# Replacements in a Minibinder for an AraC Family Ligand Binding Domain-Containing Protein

The target is an AraC family ligand binding domain-containing protein from Paraburkholderia tropica.

Target sequence: PTRREPVMAHLRLPPADGIIEWHRHTWGQIACPRVGSIRVSAPGMMWIVPLWRAVWIPPGIDHQVVMLGHVEFHALYIEPGASPLPSDACSVIEVSDLMRVLTGSLAASTQASPRHRQLAMQLLLEEIRG

Starting binder sequence: MPTLEEVDKMSSKELVKLLKEYKKELEEAYKAGDKEKYKEIWKKTNKVIERIEIVLMDRIRSGEIEKEFNEEDKKELYEALNNPYN

This is the structural model for those sequences.
């Protein structure tokens, strides 16, 4: 992500029971399952994340993701400073139908105008705020 | 297959080519329905793919990609990053 494109959404299709080992990066992340459940771990904390839930992981926080069986998920990558959530603490997000649709639309959108994508990103960030 | 340290030093164009090659192999196994082959390739390549994607995203964020890549190169980069087969 960048200041001008502060939210990127990517569909991921890992193998069943795959393990994305502990890593970190300089942008924030939300993992949003669309099929199945994942386990997300951060230092001292762990969450089971089904379709109606997600976990915010701030920039620079180590994390691991374990697919619980067959999983498909969207990775949301959020520019530091663009997130409405705390920069120093993980938090749980309740995933609305609107958030799910916006996430899928951003991940699939290759022909939407820059204006349309900007509005979708802004609305997604408001949904994350709650 | 490069080490993670080697990935950090590779040019952005080399990284895009490598990312596309790995994801093509994964995509072919996925579309063939060969779940065991997909998992085998993924286990071998996923750490390197993840590092390549992180490095490329950092270079996008720094402005390096905008300076180095023409529009065709940028199209290939974003297609590879958006490829879901991993």
């Amino acid at each position: 992500p960048t200041r001008r494109e502060p939210v990127m959404a990517h569909l991921r299709l890992p193998p069943a029971d795959g393990i994305i080992e502990w890593h970190r990066h300089t942008w924030g992340q939300i993992a949003c399952p669309r099929v199945g459940s994942i386990r997300v771990s951060a230092p001292g904390m762990m969450w089971i994340v089904p379709l109606w839930r997600a976990v915010w992981i701030p920039p620079g926080i180590d994390h691991q993701v374990v697919m619980l069986g067959h999983v498909e998920f969207h990775a949301l990558y959020i520019e530091p400073g663009a997130s409405p959530l705390p920069s120093d603490a993980c938090s749980v997000i309740e995933v609305s139908d609107l958030m799910r649709v916006l996430t899928g639309s951003l991940a699939a959108s290759t022909q939407a105008s820059p204006r349309h994508r900007q509005l979708a990103m802004q609305l997604l960030l408001e949904e994350i705020r709650g | 297959m490069p080490t993670l340290e080697e990935v950090d030093k590779m040019s952005s164009k080399e990284l895009v080519k490598l990312l596309k090659e790995y994801k093509k192999e994964l995509e072919e196994a996925y579309k063939a329905g060969d779940k065991e082959k997909y998992k085998e390739i993924w286990k071998k390549t996923n750490k390197v793919i993840e590092r390549i994607e992180i490095v490329l995203m950092d270079r996008i964020r720094s402005g390096e990609i905008e300076k180095e890549f023409n529009e065709e190169d940028k199209k290939e980069l974003y297609e590879a990053l958006n490829n879901p087969y991993n």

The structures and the rankings below alike come from a structure prediction model's own assessment of the interface; none was measured in a laboratory.

Round 1. The parent, meaning the best design so far, was the starting binder. Two replacements were made together: Ile54→Val in helix 3 and Leu81→Asp in helix 5. Ile54 had packed against the target's His25 and Trp27, while the backbone of Leu81 had hydrogen-bonded to the target's His10. The double variant ranked far lower, and the parent was kept. Its predicted pose was too uncertain for new contacts to be read. Valine is only slightly smaller than isoleucine, whereas aspartate puts a charge where a greasy side chain had been, so the second change may have been the more disruptive; the pair does not settle it.

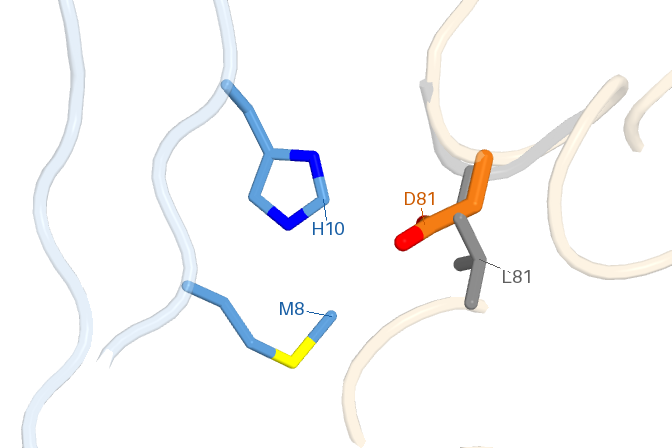
Leu81→Asp in the binder, with Met8 and His10 of the target; the old side chain is gray, the new one orange and the target's residues blue. Each close-up shows one of several predicted models, with close polar atoms joined by dashes; only those that persist from model to model count as bonds in the text.

Round 2. The next pair was Tyr30→Leu in helix 2 and Met57→Leu in helix 3. In the parent, Tyr30 lay against the target's Leu13, and Met57 against its Trp27 and Tyr77. The variant ranked far lower and was dropped. No contact of either leucine could be assigned with confidence. Both new side chains are hydrophobic, so a loss of greasy character is an unlikely cause. The loss of an aromatic ring at 30, of methionine's length at 57, or of both may have mattered.

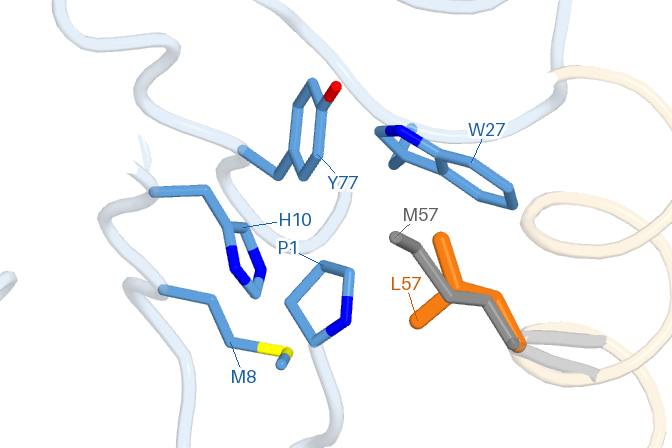
Met57→Leu in the binder, with Pro1, Met8, His10, Trp27 and Tyr77 of the target.

Round 3. Two helix 3 residues were replaced: Tyr38→Phe and Glu53→Tyr. The side chain of Tyr38 had hydrogen-bonded to the backbone of the target's Leu13 and packed on Pro15. Glu53 had formed a salt bridge with the target's Arg12. This variant also ranked far lower, leaving the parent in place, and its contacts could not be resolved reliably. Phenylalanine keeps the ring but loses the hydroxyl; tyrosine at 53 has no negative charge to offer an arginine. The lost charge pairing is a plausible reason, though the two effects were not separated.

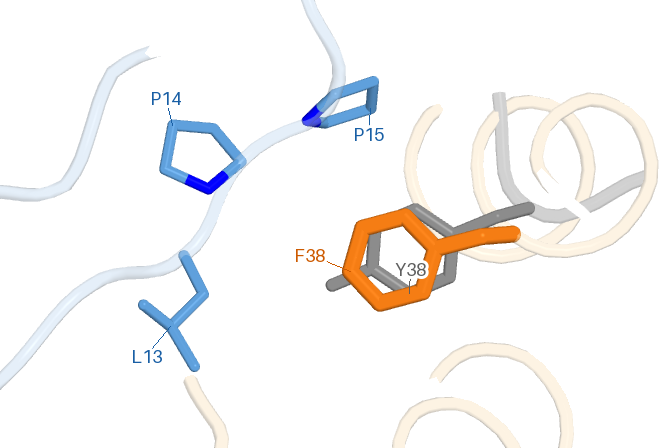
Tyr38→Phe in the binder, with Leu13, Pro14 and Pro15 of the target.

Round 4. A single replacement, Pro84→Trp, fell in the loop near the binder's C-terminus. Pro84 had packed on the target's Leu11 and Leu13 and shared a backbone-to-backbone hydrogen bond with Leu13. The tryptophan variant ranked lower, and the parent stayed. Trp84 made no lasting contact with the target. Elsewhere, the binder's Arg61 lost its hydrogen bond to the target's Thr26, and the backbone of Leu81 lost the one to His10. Perhaps the large indole could not be accommodated where a compact proline had sat.

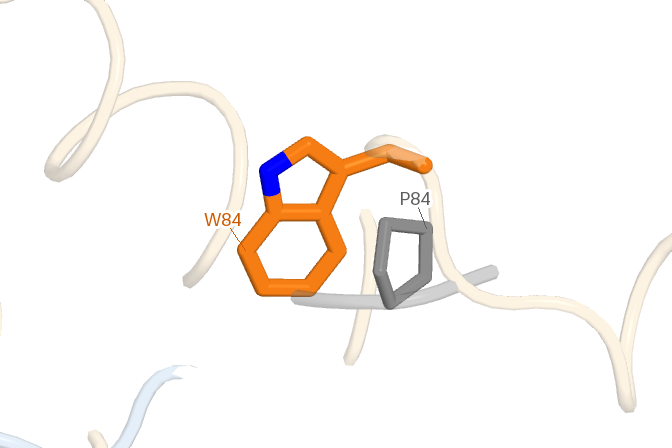
Pro84→Trp in the binder, with no target residue close enough to be drawn.

Round 5. Lys39→Asn was made alone, in helix 3. Lys39 had rested on the target's Pro15 while its side chain hydrogen-bonded to the backbone of Ala16. The variant ranked far lower and was not carried forward. Its pose was too uncertain to show what Asn39 touched. Asparagine is polar but shorter than lysine and uncharged, so it probably could not cover the proline and reach the backbone as lysine had.

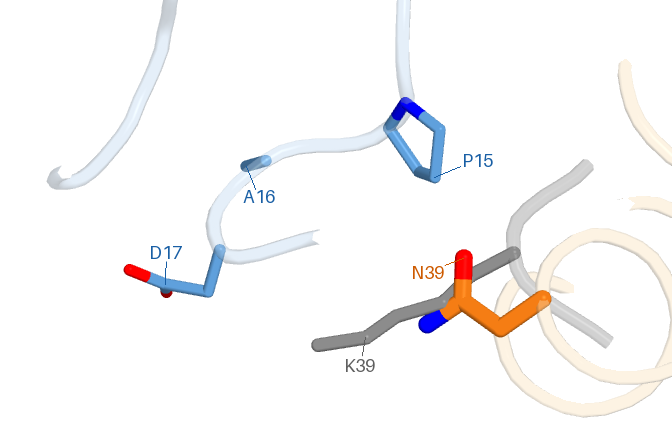
Lys39→Asn in the binder, with Pro15, Ala16 and Asp17 of the target.

Round 6. Met57→Ile was tested by itself. The parent's Met57 packed on the target's Trp27 and Tyr77. With isoleucine the design ranked far lower, and the parent was retained. Yet Ile57 was modelled against the same two aromatic residues, so the list of contacts does not explain the drop. One possible reason is that isoleucine, shorter and more rigid than methionine, filled the space less well.

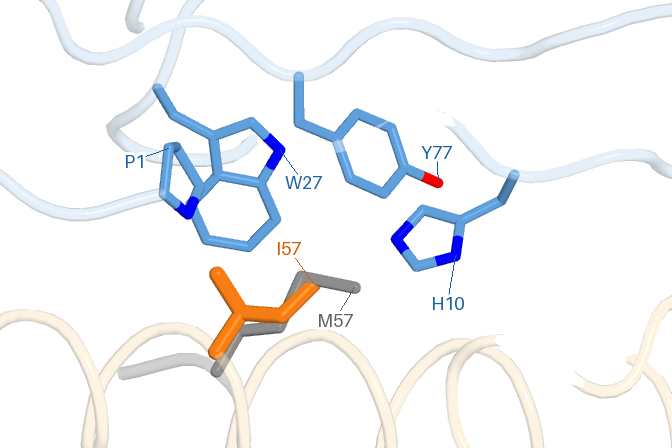
Met57→Ile in the binder, with Pro1, His10, Trp27 and Tyr77 of the target.

Round 7. Asn46→Lys in helix 3 was combined with Asn82→Glu in helix 5. Asn46 had only grazed the target's Ile20, while the side chain of Asn82 had hydrogen-bonded to His10. The pair ranked far lower, so neither replacement was adopted. The new contacts were not predicted with confidence. Both changes introduced a charge in place of a neutral amide, which may have carried a cost, but which one did the harm cannot be told.

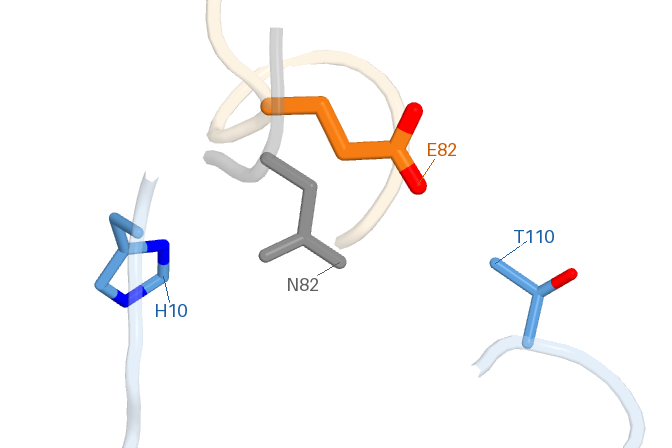
Asn82→Glu in the binder, with His10 and Thr110 of the target.

Round 8. Tyr38→Val in helix 3 was joined by Asn86→Tyr at the C-terminal end. Tyr38 had contributed its hydrogen bond to the backbone of the target's Leu13 and its packing on Pro15; Asn86 had hydrogen-bonded to Arg12. The outcome was a far lower rank, and the parent stood. Again no trustworthy contacts could be read for the new residues. Valine has neither tyrosine's ring nor its hydroxyl, a likely contributor, although the change at 86 may also have counted.

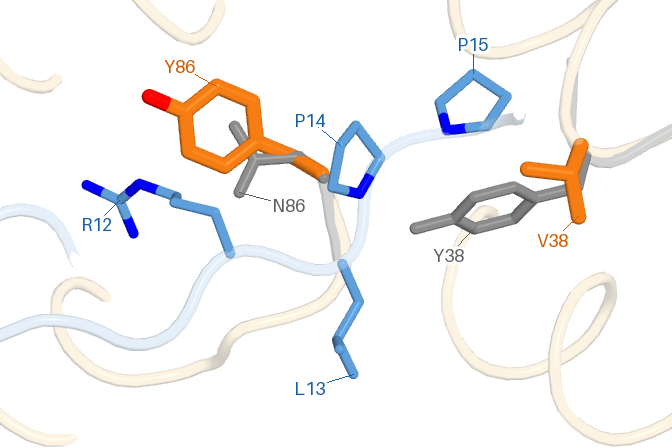
Asn86→Tyr and Tyr38→Val in the binder, with Arg12, Leu13, Pro14 and Pro15 of the target.

Round 9. Lys39→Asn returned, now with Ile54→Thr. In the parent, Lys39 covered the target's Pro15 and bonded to the backbone of Ala16, and Ile54 packed on His25 and Trp27. The combination ranked far lower and was set aside. Here the contacts could be read: Asn39 still touched Pro15 but no longer bonded to Ala16, and Thr54 kept Trp27 but lost His25. Threonine is more polar than isoleucine, so weaker hydrophobic packing probably added to the loss at 39.

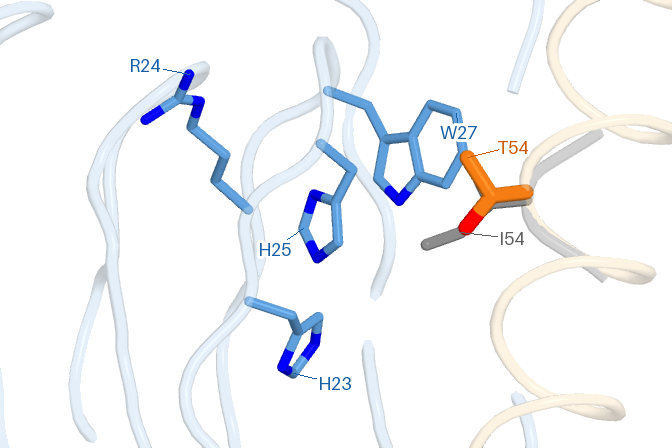
Ile54→Thr in the binder, with His23, Arg24, His25 and Trp27 of the target.

Round 10. Trp42→Tyr in helix 3 was paired with Leu81→Val in helix 5. Trp42 had spread over the target's Pro14, Pro15, Gly18, Ile19 and Ile20, and the backbone of Leu81 had bonded to His10. This design ranked higher and became the new parent. Tyr42 kept Pro14, Pro15 and Gly18 but gave up both isoleucines. The backbone at 81 now bonded to the target's Arg12, and the binder's Tyr38 gained packing on Pro14. In exchange, Glu50 lost its contacts with His23, and Asn86 its bond to Arg12. Tyrosine is smaller than tryptophan yet still aromatic, which may suit a proline-rich surface; the share owed to Val81 is unknown.

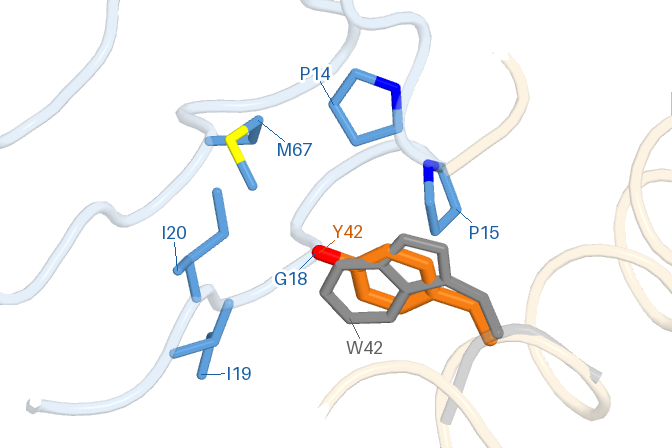
Trp42→Tyr in the binder, with Pro14, Pro15, Gly18, Ile19, Ile20 and Met67 of the target.

Round 11. Lys47→Glu, in helix 3, was a charge reversal. The lysine had packed on the target's Glu21, its natural opposite in charge. The glutamate variant ranked higher and was carried forward as the parent. Glu47 made no lasting contact with the target, and hydrogen bonds from the binder's Asp58 and Arg61 to Thr26 disappeared, as did Arg61's packing on Pro1. Nothing in these contacts accounts for the gain, and simple charge attraction would have favored the lysine.

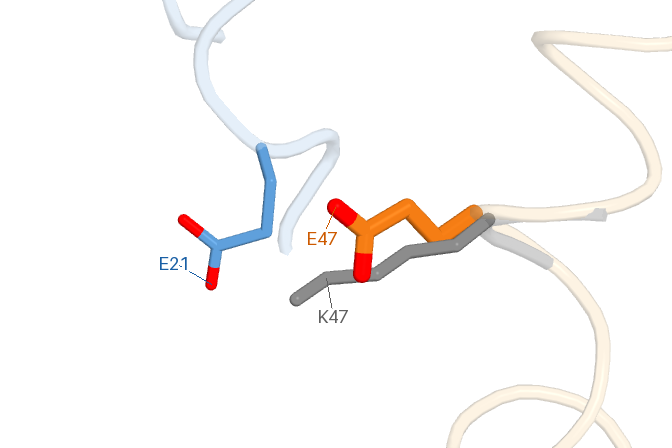
Lys47→Glu in the binder, with Glu21 of the target.

Round 12. The binder's own Glu79, in helix 5, was replaced: Glu79→Asp. This residue had no lasting contact with the target. The variant ranked lower, so the parent was unchanged. Asp79 did not touch the target either, and the binder's Arg61 actually regained its packing on Pro1 and its hydrogen bond to Thr26. The charge was preserved and the side chain merely shortened; the contacts leave the lower rank unexplained.

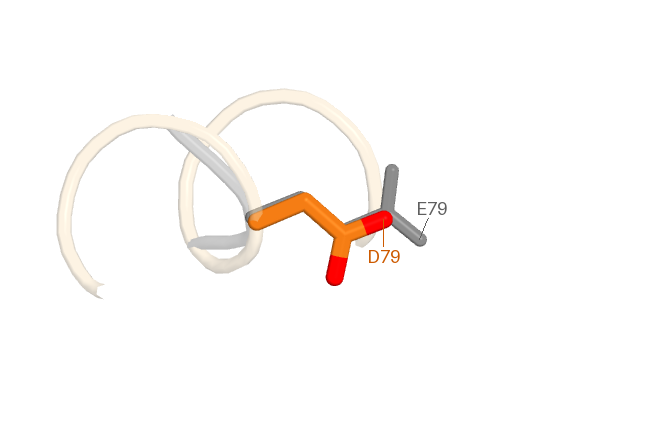
Glu79→Asp in the binder, with no target residue close enough to be drawn.

Round 13. Lys39→Phe and Tyr42→Val were introduced together in helix 3. In the current parent, Lys39 packed on the target's Pro15, and Tyr42 on Pro14, Pro15 and Gly18. The variant ranked far lower and was discarded, with no dependable view of its contacts. The pair removed lysine's charge from one position and an aromatic ring from the other. Either loss could be responsible.

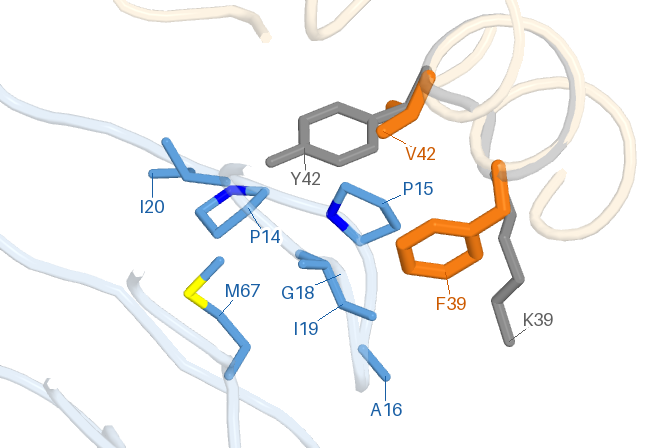
Lys39→Phe and Tyr42→Val in the binder, with Pro14, Pro15, Ala16, Gly18, Ile19 and Ile20, and Met67 of the target.

Round 14. Glu50→Met was made alone in helix 3. Glu50 had packed on the target's Ile20. The methionine variant ranked far lower, and the parent remained. Met50 was modelled against His25, Trp27 and Tyr77, but the binder as a whole had settled into a different pose. That shift, rather than any single contact, is the likelier reason for the result.

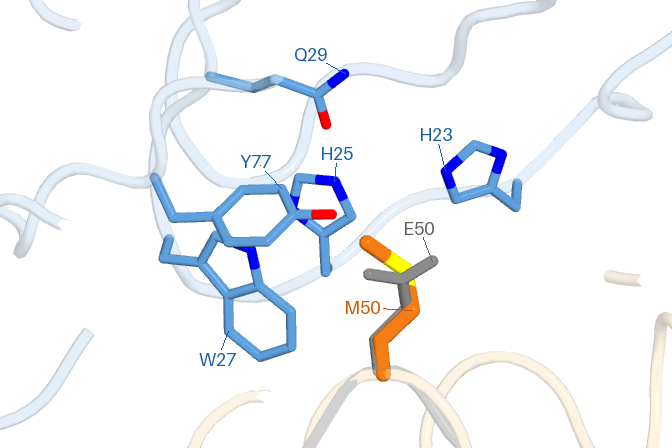
Glu50→Met in the binder, with His23, His25, Trp27, Gln29 and Tyr77 of the target.

Round 15. Tyr38→Phe was tried again, this time with Glu50→Leu. Tyr38 had bonded to the backbone of the target's Leu13 and packed on Pro14 and Pro15; Glu50 had packed on Ile20. The design ranked level with the parent, which was therefore kept. Phe38 held both prolines without the hydrogen bond, and Leu50 moved its packing to His23. Asn86 regained its bond to Arg12, while the backbones of Val81 and Asn83 lost theirs to the same arginine. Retaining the ring at 38 may have limited the cost of losing the hydroxyl, unless Leu50 compensated for it.

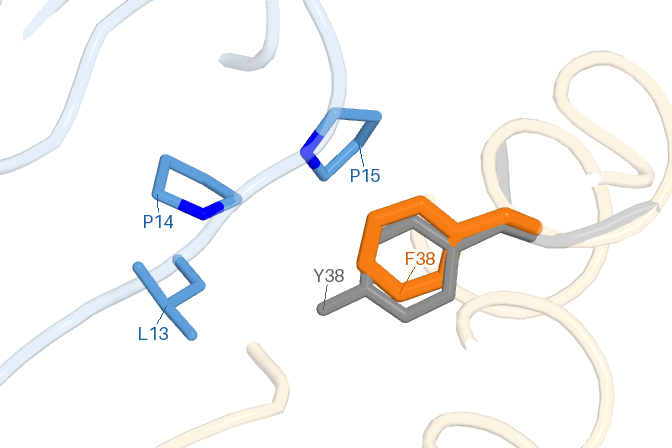
Tyr38→Phe in the binder, with Leu13, Pro14 and Pro15 of the target.

Round 16. Glu50→Ile in helix 3 was combined with Asn82→His in helix 5. Glu50 had packed on the target's Ile20, and the side chain of Asn82 had hydrogen-bonded to His10. The pair ranked higher and became the parent. Ile50 packed on both Ile20 and His23, whereas His82 came only lightly near Met8, Ala9, His10 and Ala107. Asn86 both bonded to and packed on Arg12, as the backbones of Val81 and Asn83 let go of it. Hydrophobic contact between Ile50 and Ile20 is a reasonable explanation, but the contribution of His82 was not isolated.

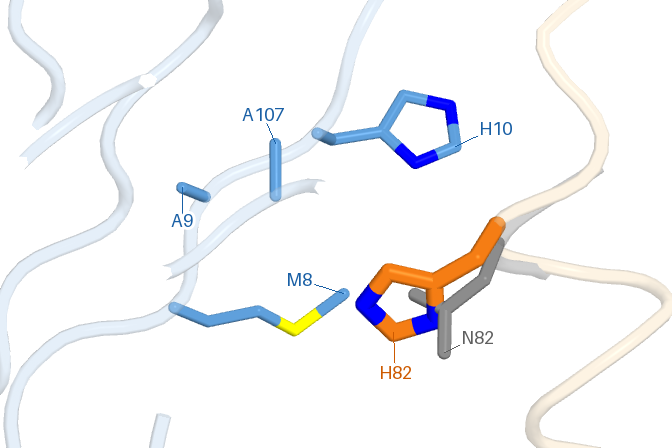
Asn82→His in the binder, with Met8, Ala9, His10 and Ala107 of the target.

Round 17. Tyr38→Gly was made alone. Tyr38 still bonded to the backbone of the target's Leu13 and packed on Pro14 and Pro15. The variant ranked far lower, and the parent was kept. No contact could be assigned to Gly38 with confidence. Glycine has no side chain with which to cover the prolines or form that bond, and it also tends to loosen a helix.

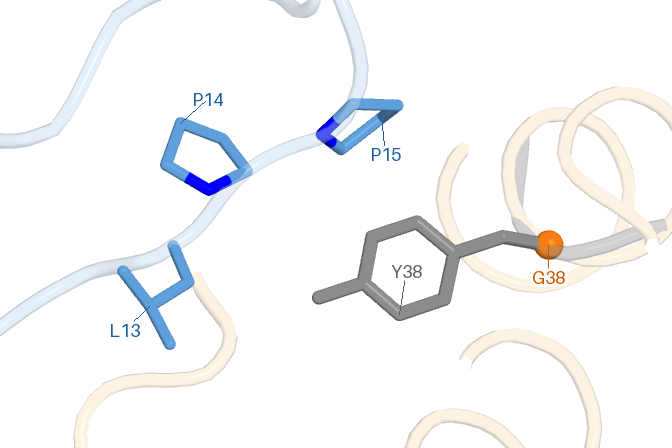
Tyr38→Gly in the binder, with Leu13, Pro14 and Pro15 of the target.

The best design overall was the one from Round 16. It carried Trp42→Tyr, Lys47→Glu, Glu50→Ile, Leu81→Val and Asn82→His, and ranked far higher than the starting binder, with a confidently predicted interface.

Final binder sequence: MPTLEEVDKMSSKELVKLLKEYKKELEEAYKAGDKEKYKEIYKKTNEVIIRIEIVLMDRIRSGEIEKEFNEEDKKELYEAVHNPYN

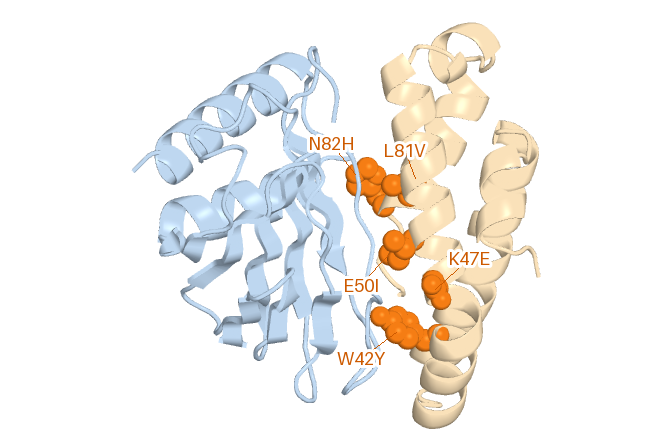
The whole final complex, with the target in pale blue, the binder in pale orange and the side chains that differ from the start as orange spheres.

What this target wants from a binder, as far as the predictions show, is a helix 3 that lays mixed aromatic, hydrophobic and charged side chains along its surface. Over the target's Leu13, Pro14 and Pro15, they favor an aromatic residue at binder position 38: glycine alone ranked far lower, valine did so in a pair, and phenylalanine gave mixed results in two pairs. Lysine is favored at 39, where asparagine failed alone and phenylalanine failed in company. At 42, tyrosine came with a gain and valine with a large loss, each alongside another change.

Toward the target's Trp27, the predictions favor keeping methionine at 57 and isoleucine at 54. The evidence is firmer at 57, where isoleucine was tested alone, than at 54, where valine and threonine were only tried in pairs. Near Ile20 and His23, position 50 seems to suit isoleucine, but not every hydrophobic residue: methionine came with a changed pose and a far lower rank, and leucine, in a pair, brought no gain.

The target's Arg12 calls for a negative partner, and Glu53 supplies one in the final model, though its only replacement was tested beside another. At the binder's C-terminal end, proline at 84 is preferred to a bulky tryptophan. Valine at 81 and histidine at 82 belonged to successful pairs, while aspartate and glutamate there belonged to poor ones, so adding negative charge at these two positions looks unwise. Glutamate is favored at both 47 and 79, for reasons the contacts do not reveal: a useful reminder that a predicted gain need not come from a new contact.